Designing a nanobody against an MbtH protein

This site on the MbtH protein from Streptomycetaceae mixes oily and aromatic side chains with charged groups, spread across helix, strand and loop. A binder faces the problem of covering the nonpolar surface while supplying partners for any polar groups it takes away from water. Every structure and binding change described here was predicted by computation, not observed in an experiment.

Target sequence: MTVEDTRWSVVINDEEQYSIWAAGRDVPVGWRIVRVDGVDVEGSREDCLAHIERVWTDMRPKSLRDRLARRAEAEARQSAARPSAS

Starting nanobody (VHH): QVQLVESGGGSVQAGGSLRLSCAASGSSISYYNFGWYRQAPGKQRELVAAISFGGNTNYADFVKGRFTISRDNAKNTVYLQMNSLKPEDTAVYYCKATAVILYSSDGEYDYWGQGTQVTVSS

Folding the sequences together gives this model.
């Protein structure tokens, strides 16, 4: 089978990381097919990779982003508490 | 599937430069995204710079143009050029690779190096 004959799907995990997966096989545990307007994102290998390059702009894992956001909120509350005591 | 080894760390005076390397083996890096992370004592690991398989780059705000991430797919290596180093940059620096193509349902897709120490004296 040549690369041109293979359909690929764009898949995403719970950390909002993207990959491609050959269509026609069960998607790996922890991954799900990306859909745009209810339609699976699939096509040639090149089209799927181009989709990822366009949409994946923050490559930090979601768990890290969430930890940084909680830390920033905590620091903001500490700073507001000190100045607002006036 | 891919193994990462960082090198290029060490001690340097403030204002100095270091170039970190992340050498990959076991797979071509052509369809991997890479990130450099750092962890200072008492802090959470944080992203420093990232480069996509297509060459797009992201930098943390604290970098302020001082660091440059690059990749050389022919040498299977990702670099972090660090200039104008400050004592605040002292940390262990880690390379992370994330696969963009999955071939196996039970394969790993995130890979970390063991880290390289960077120490910046005032």
């Amino acid at each position: 089978m040549t690369v041109e004959d293979t359909r690929w799907s764009v898949v995403i995990n719970d950390e909002e990381q993207y990959s491609i997966w050959a269509a026609g096989r069960d998607v790996p545990v922890g991954w799900r097919i990306v859909r745009v307007d209810g339609v699976d994102v699939e096509g040639s290998r090149e089209d799927c990779l181009a989709h990822i390059e366009r949409v994946w702009t923050d490559m930090r894992p979601k768990s890290l982003r969430d930890r940084l956001a909680r830390r920033a909120e905590a620091e903001a509350r500490q700073s507001a508490a000190r100045p607002s005591a006036s | 599937q891919v193994q990462l080894v960082e090198s290029g760390g060490g001690s340097v005076q403030a204002g100095g430069s270091l170039r970190l390397s992340c050498a990959a083996s076991g797979s071509s890096i052509s369809y991997y995204n890479f990130g450099w992370y750092r962890q200072a004592p008492g802090k959470q690991r944080e992203l420093v710079a990232a480069i996509s398989f297509g060459g797009n780059t992201n930098y943390a705000d604290f970098v302020k143009g001082r660091f440059t991430i690059s990749r050389d797919n022919a040498k299977n290596t990702v670099y972090l050029q660090m200039n104008s180093l400050k004592p605040e940059d002292t940390a262990v620096y880690y390379c992370k690779a994330t696969a963009v193509i999955l071939y196996s349902s039970d394969g790993e897709y995130d890979y970390w190096g063991q880290g390289t120490q960077v120490t910046v004296s005032s």

Residues are numbered sequentially along each chain, not by an antibody scheme, and belong to the nanobody unless marked as the target's. Each step was made on, and compared with, the best design so far, called the current lead.

1. N56H + V100L, in CDR2 and CDR3, was predicted to boost binding and became the current lead. The starting nanobody had no reliable placement on the target. Now L100 hydrogen-bonded through its backbone to target S19 and I20 and laid its side chain against target L49 and I52, while H56 only grazed target M59. Leucine's longer reach may have helped it span strand and helix, although neither change was tested alone.

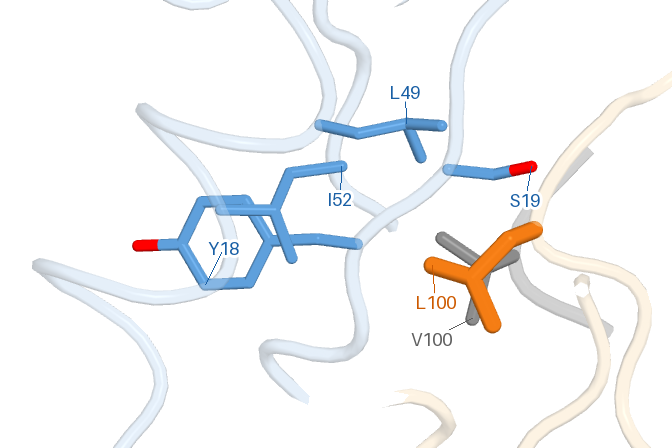
V100L near target Y18, S19, L49 and I52, with the old side chain gray, the new one orange and target residues blue. Throughout, dashed lines are the polar contacts of just the one model drawn; the discussion ignores those that don't recur across predictions.

2. Y31K, in CDR1, was predicted to diminish binding sharply and was dropped. The tyrosine had rested on target L49, and with lysine the complex could no longer be modelled with confidence. A flexible, charged side chain was probably a poor substitute for a ring against that leucine.

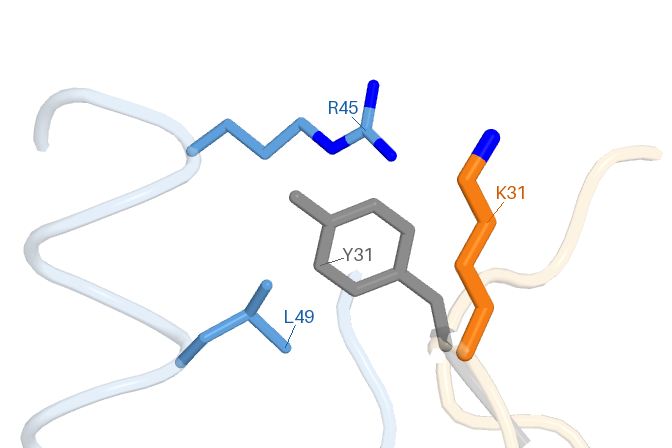
Y31K beside target R45 and L49.

3. H56I + L100F + I101W gave a far poorer predicted binder, and the lead stood. L100 had fitted against target L49 and I52, I101 had met target W8 and I20, and H56 had made little contact. The variant had no dependable pose. Larger rings may have crowded the CDR3 interface, but the blame could not be apportioned.

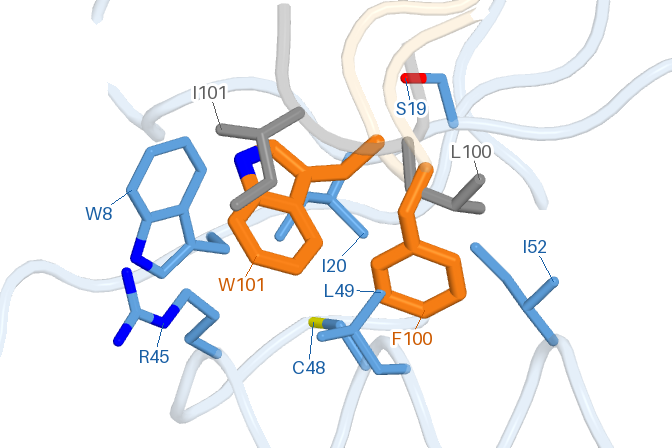
L100F + I101W laid onto the earlier design's pose, among target W8, I20, L49 and I52.

4. A50M + F53H, both in CDR2, was predicted to stabilize the complex and was carried forward. Methionine kept alanine's contact with target M59 and extended to target R60. F53 had leaned on target L49 and E53, whereas histidine stayed against that leucine and hydrogen-bonded to its backbone. Together, the added reach and polarity apparently outweighed the loss of L100's contact with target I52 and Y109's bond to the target Y18 backbone.

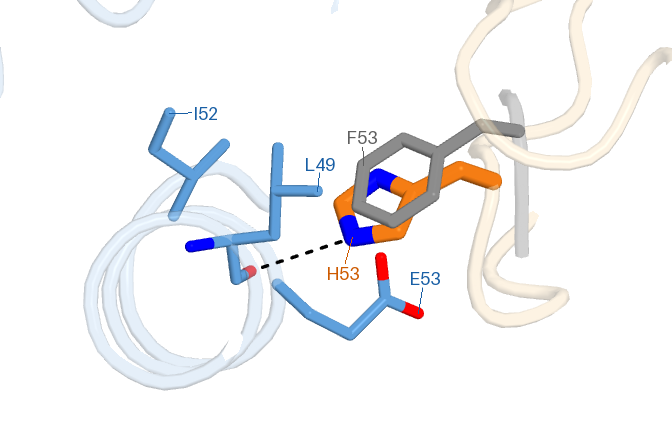
F53H with target L49, I52 and E53.

5. With N33M + H56N + D106G, the nanobody was expected to be a stronger binder, and it took the lead. In CDR1, N33 had scarcely reached target W56 and M59, while methionine settled against both, a plausible hydrophobic gain. The restored N56 kept the hydrogen bonds to target E53 without histidine's packing, and H53 lost its bond to target L49. CDR3 position 106 had no lasting contact before or after. No change could be credited alone.

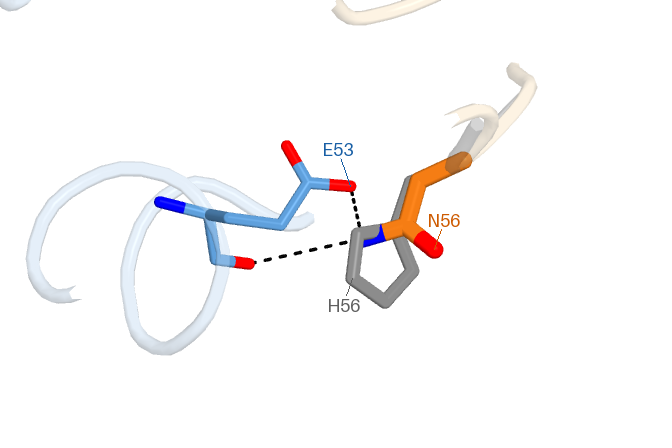
H56N next to target E53.

6. S105E, in CDR3, left predicted binding about the same and was not kept. Serine had brushed target W21 and P28. Glutamate lay more fully against that proline, but N56 lost its bond to the target E53 backbone, so gain and loss may have cancelled.

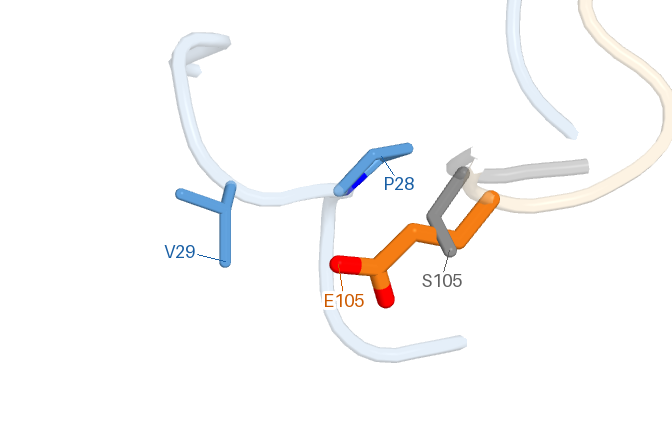
S105E near target P28 and V29.

7. S52A, in CDR2, was predicted to destabilize the complex, so serine stayed. Alanine preserved the contact with target M59 but lacked the hydroxyl that had bonded to target E53. The G54 backbone and N56 also lost bonds to that glutamate, suggesting that the serine helped organize a polar network around it.

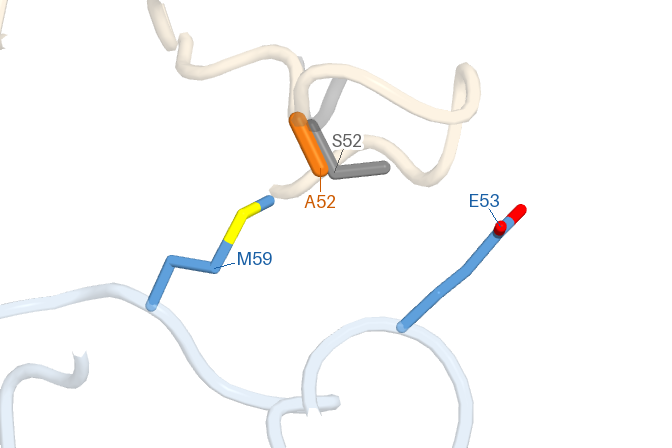
S52A with target E53 and M59.

8. Y103G, in CDR3, made neither a better nor a poorer predicted binder, and the lead was retained. Y103 had bonded through its backbone to target R25, whereas glycine merely skimmed target W21. Neither the ring nor that bond appeared essential.

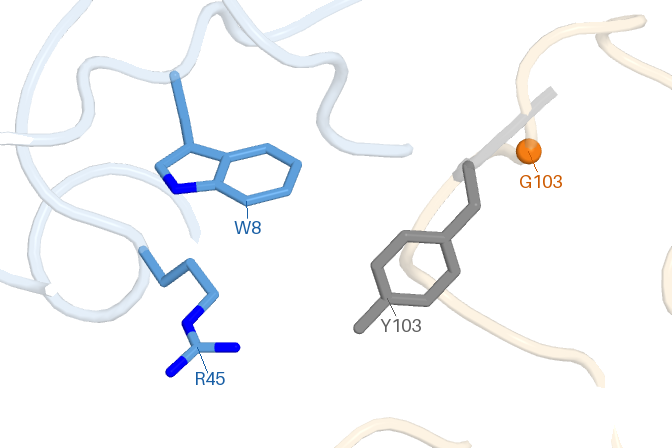
Y103G near target W8 and R45.

9. H53F + L102P was expected to produce a much weaker binder and was discarded. Phenylalanine stayed on target L49 but gave up histidine's packing and hydrogen bond with target E53. In CDR3, L102 had touched target S19, W21 and W31 and paired with the target I20 backbone. Proline, which has no amide hydrogen to donate, lost that pairing and the contact with target W31. Bonds from Y31 to target E46 and Y103 to target R25 also vanished. Either change could have been costly.

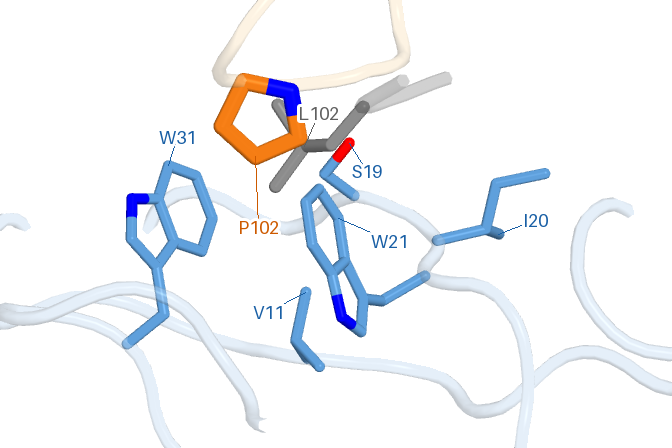
L102P among target S19, I20, W21 and W31.

10. Y31F + G54P + Y103E was predicted to diminish binding greatly and was not adopted. F31 still lay against target R45 and L49 but had no hydroxyl for target E46. In CDR2, proline replaced glycine's backbone bond to target E53 with simple contact, while E103 lost the backbone bond to target R25. Nearby CDR2 contacts loosened too. New interactions from L100 and Y109 apparently could not repay these losses.

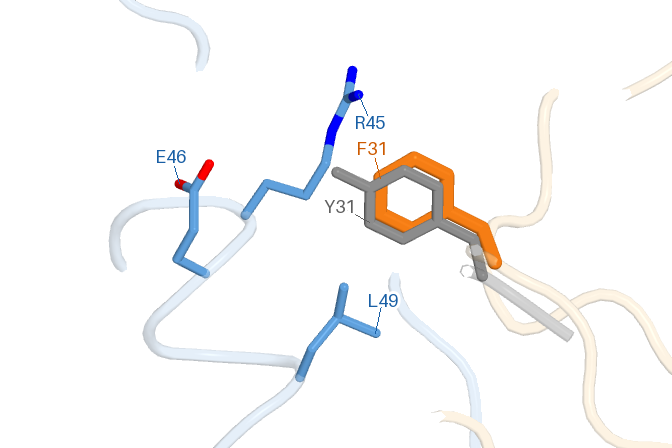
Y31F beside target R45, E46 and L49.

11. M50A + L100V + L102F yielded a much poorer predicted binder, leaving the lead unchanged. M50 had covered target M59 and R60, L100 had reached target L49, and L102 had nestled against target W21 and W31. No credible arrangement emerged for the variant. Shortening two side chains while enlarging another may have spoiled the fit, even though all remained hydrophobic.

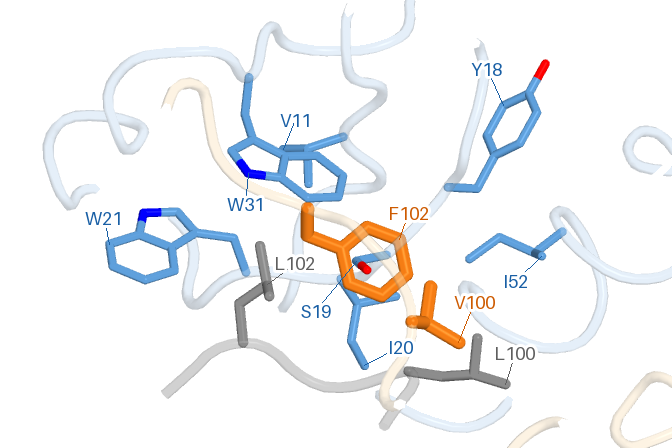
L100V + L102F laid onto the earlier design's pose, near target S19, I20, W21, W31 and I52.

12. S52N + G54R was predicted to destabilize the complex severely and was set aside. Arginine formed a salt bridge with target E53, but the hydrogen bonds that S52 and the G54 backbone had made to it disappeared. H53 also came away from target L49 and E53, and Y31 from target R45. Despite some gains in CDR3, pairing opposite charges seemed no substitute for the compact polar network.

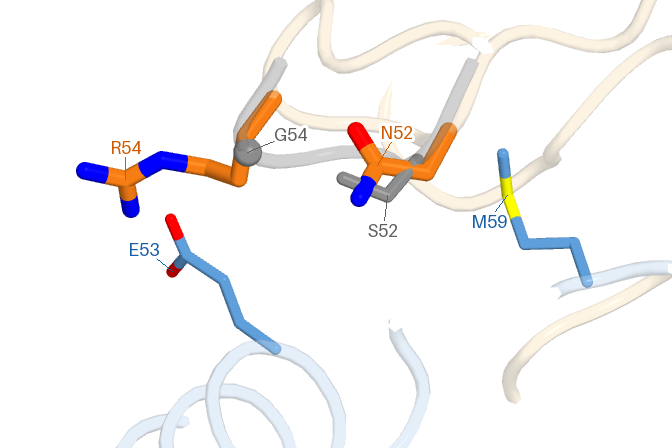
S52N + G54R with target E53 and M59.

13. G55H, in CDR2, was predicted to boost binding, and this variant became the current lead. Glycine had hardly met target E53, whereas H55 bonded to it through the backbone. H53 regained its bond to the target L49 backbone, and N56 settled onto target T57 and M59. In exchange, G54 and N56 each lost a bond to target E53, and N58 lost its packing against target M59. The benefit probably came from a resettled loop more than from the ring itself.

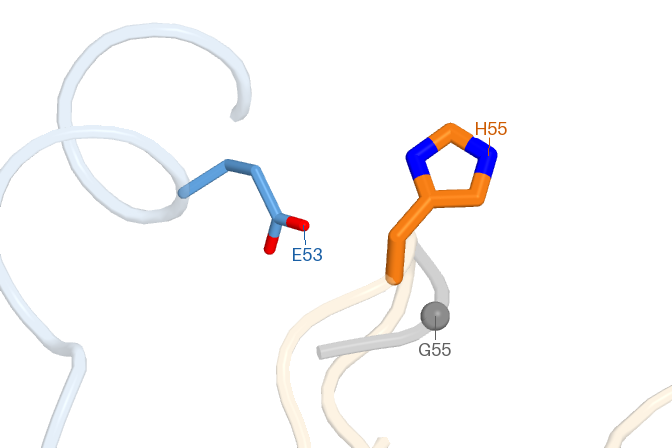
G55H next to target E53.

14. S52V + N58H, both in CDR2, was expected to give a far weaker binder and was dropped. S52 had bonded to target E53, and N58 to the backbone of target T57 and M59. The variant could not be placed with confidence. Losing the serine hydroxyl probably contributed, as in step 7, and the bulk of either new residue may have added to the cost.

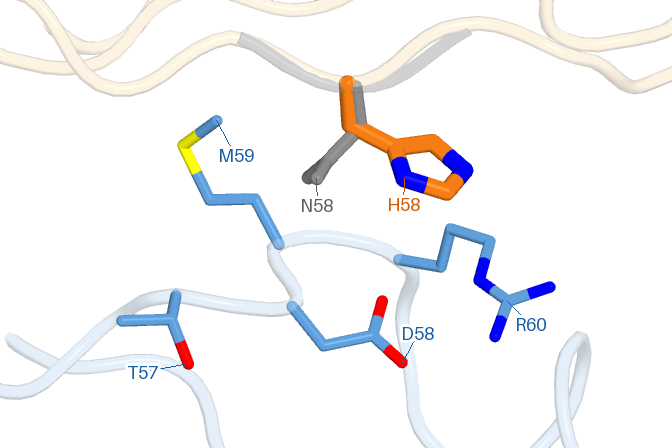
N58H beside target T57, D58, M59 and R60.

15. M33N + H53F + L100V, which restored starting residues in every CDR, was predicted to diminish binding steeply and was not kept. N33 lost target M59 and only grazed target W56. F53 touched target L49 and I52 but made no hydrogen bond, and V100 kept its backbone pairing with target I20 but fell short of target L49. S52, H55 and N56 also lost bonds to target E53, suggesting that packing and polar contacts supported each other.

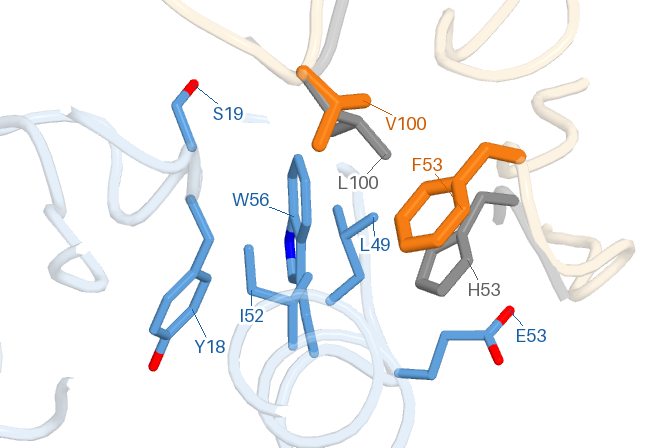
H53F + L100V among target S19, L49, I52, E53 and W56.

16. N58I + A99R + S105H had little effect on predicted binding, so the lead remained. Isoleucine traded asparagine's bonds to the target backbone for packing along target D58, M59 and R60. CDR3 position 99 stayed at the fringe of target S19, and H105 left target P28, which L102 now touched. Nonpolar contact at position 58 may have offset the lost bonds.

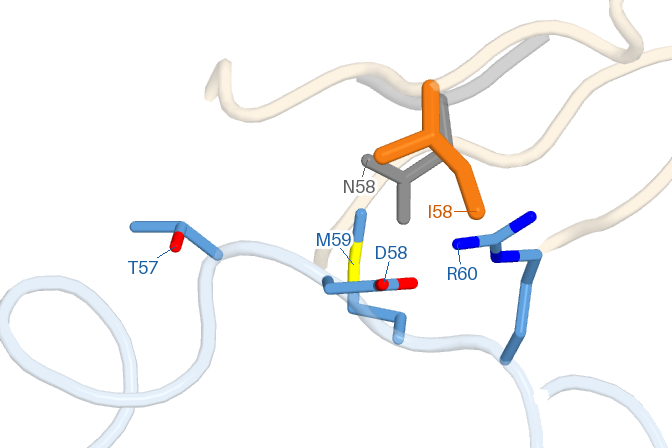
N58I beside target T57, D58, M59 and R60.

17. Y31I + N56M + L100G made a far poorer predicted binder and was discarded. It removed the tyrosine that met target R45, E46 and L49, the asparagine that linked target E53, T57 and M59, and the leucine side chain on target L49. With no trustworthy pose for the variant, the contacts could not show which loss mattered most.

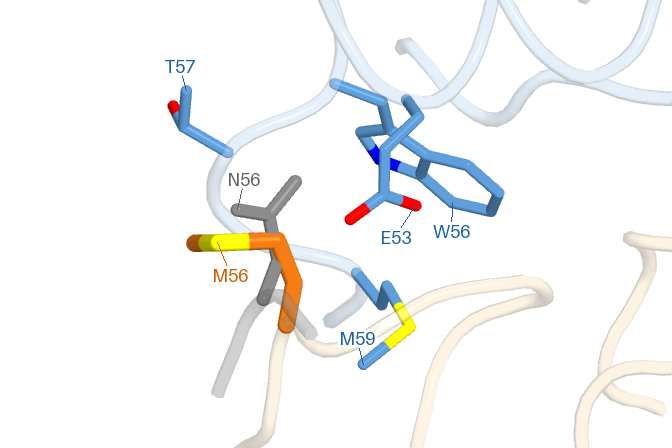
N56M near target E53, W56, T57 and M59.

18. S52A + Y103R was predicted to destabilize the complex and was not adopted. Alanine again lost the bond to target E53, and N56 slipped off target T57 and M59. Y103, which in this lead rested on target W8, gave way to an arginine that only brushed target W21 and R25. Steps 7 and 8 made the serine the likelier source of the loss.

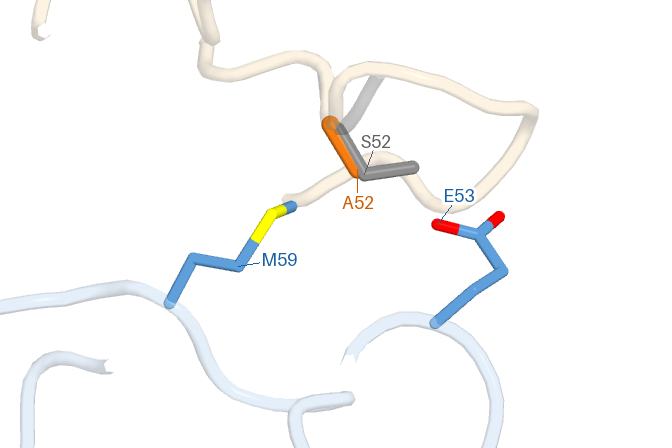
S52A with target E53 and M59.

The best design was the lead from step 13, carrying N33M + A50M + F53H + G55H + V100L + D106G. It was a far better predicted binder than the start, with a confidently modelled interface.

Final sequence: QVQLVESGGGSVQAGGSLRLSCAASGSSISYYMFGWYRQAPGKQRELVAMISHGHNTNYADFVKGRFTISRDNAKNTVYLQMNSLKPEDTAVYYCKATALILYSSGGEYDYWGQGTQVTVSS

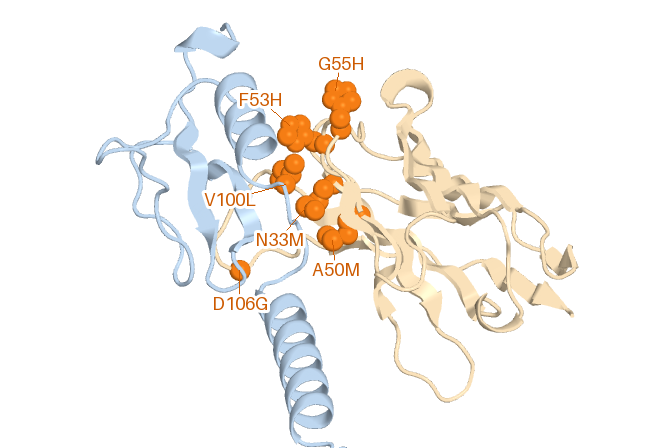
The final complex, with the target pale blue, the nanobody pale orange and side chains that differ from the start as orange spheres.

Along the target's strand, the predictions favored aliphatic residues in CDR3. L100 and L102 paired their backbones with target I20 while their side chains covered target L49, W21 and W31, and I101 met target W8, I20 and R45. Around target W56, M59 and R60, they favored long, flexible nonpolar side chains, M33 and M50, with framework L47 against target R60 and L64. These preferences came from combined changes, so individual contributions remained uncertain.

On the target's helix, the predictions favored residues that could both fit closely and hydrogen-bond: Y31 against target R45, E46 and L49, H53 on target L49, and the small hydroxyl of S52 joining H55 and N56 around target E53. Positions 103 and 105 tolerated substitution, and position 58 appeared to accept either asparagine or isoleucine. The predictions argued against removing the S52 hydroxyl or placing lysine at 31. They also disfavored combinations that put proline at the backbone-bonding positions 54 or 102, shortened L100, placed aromatic rings at 100 to 102, or exchanged the hydrogen bonds around target E53 for a salt bridge.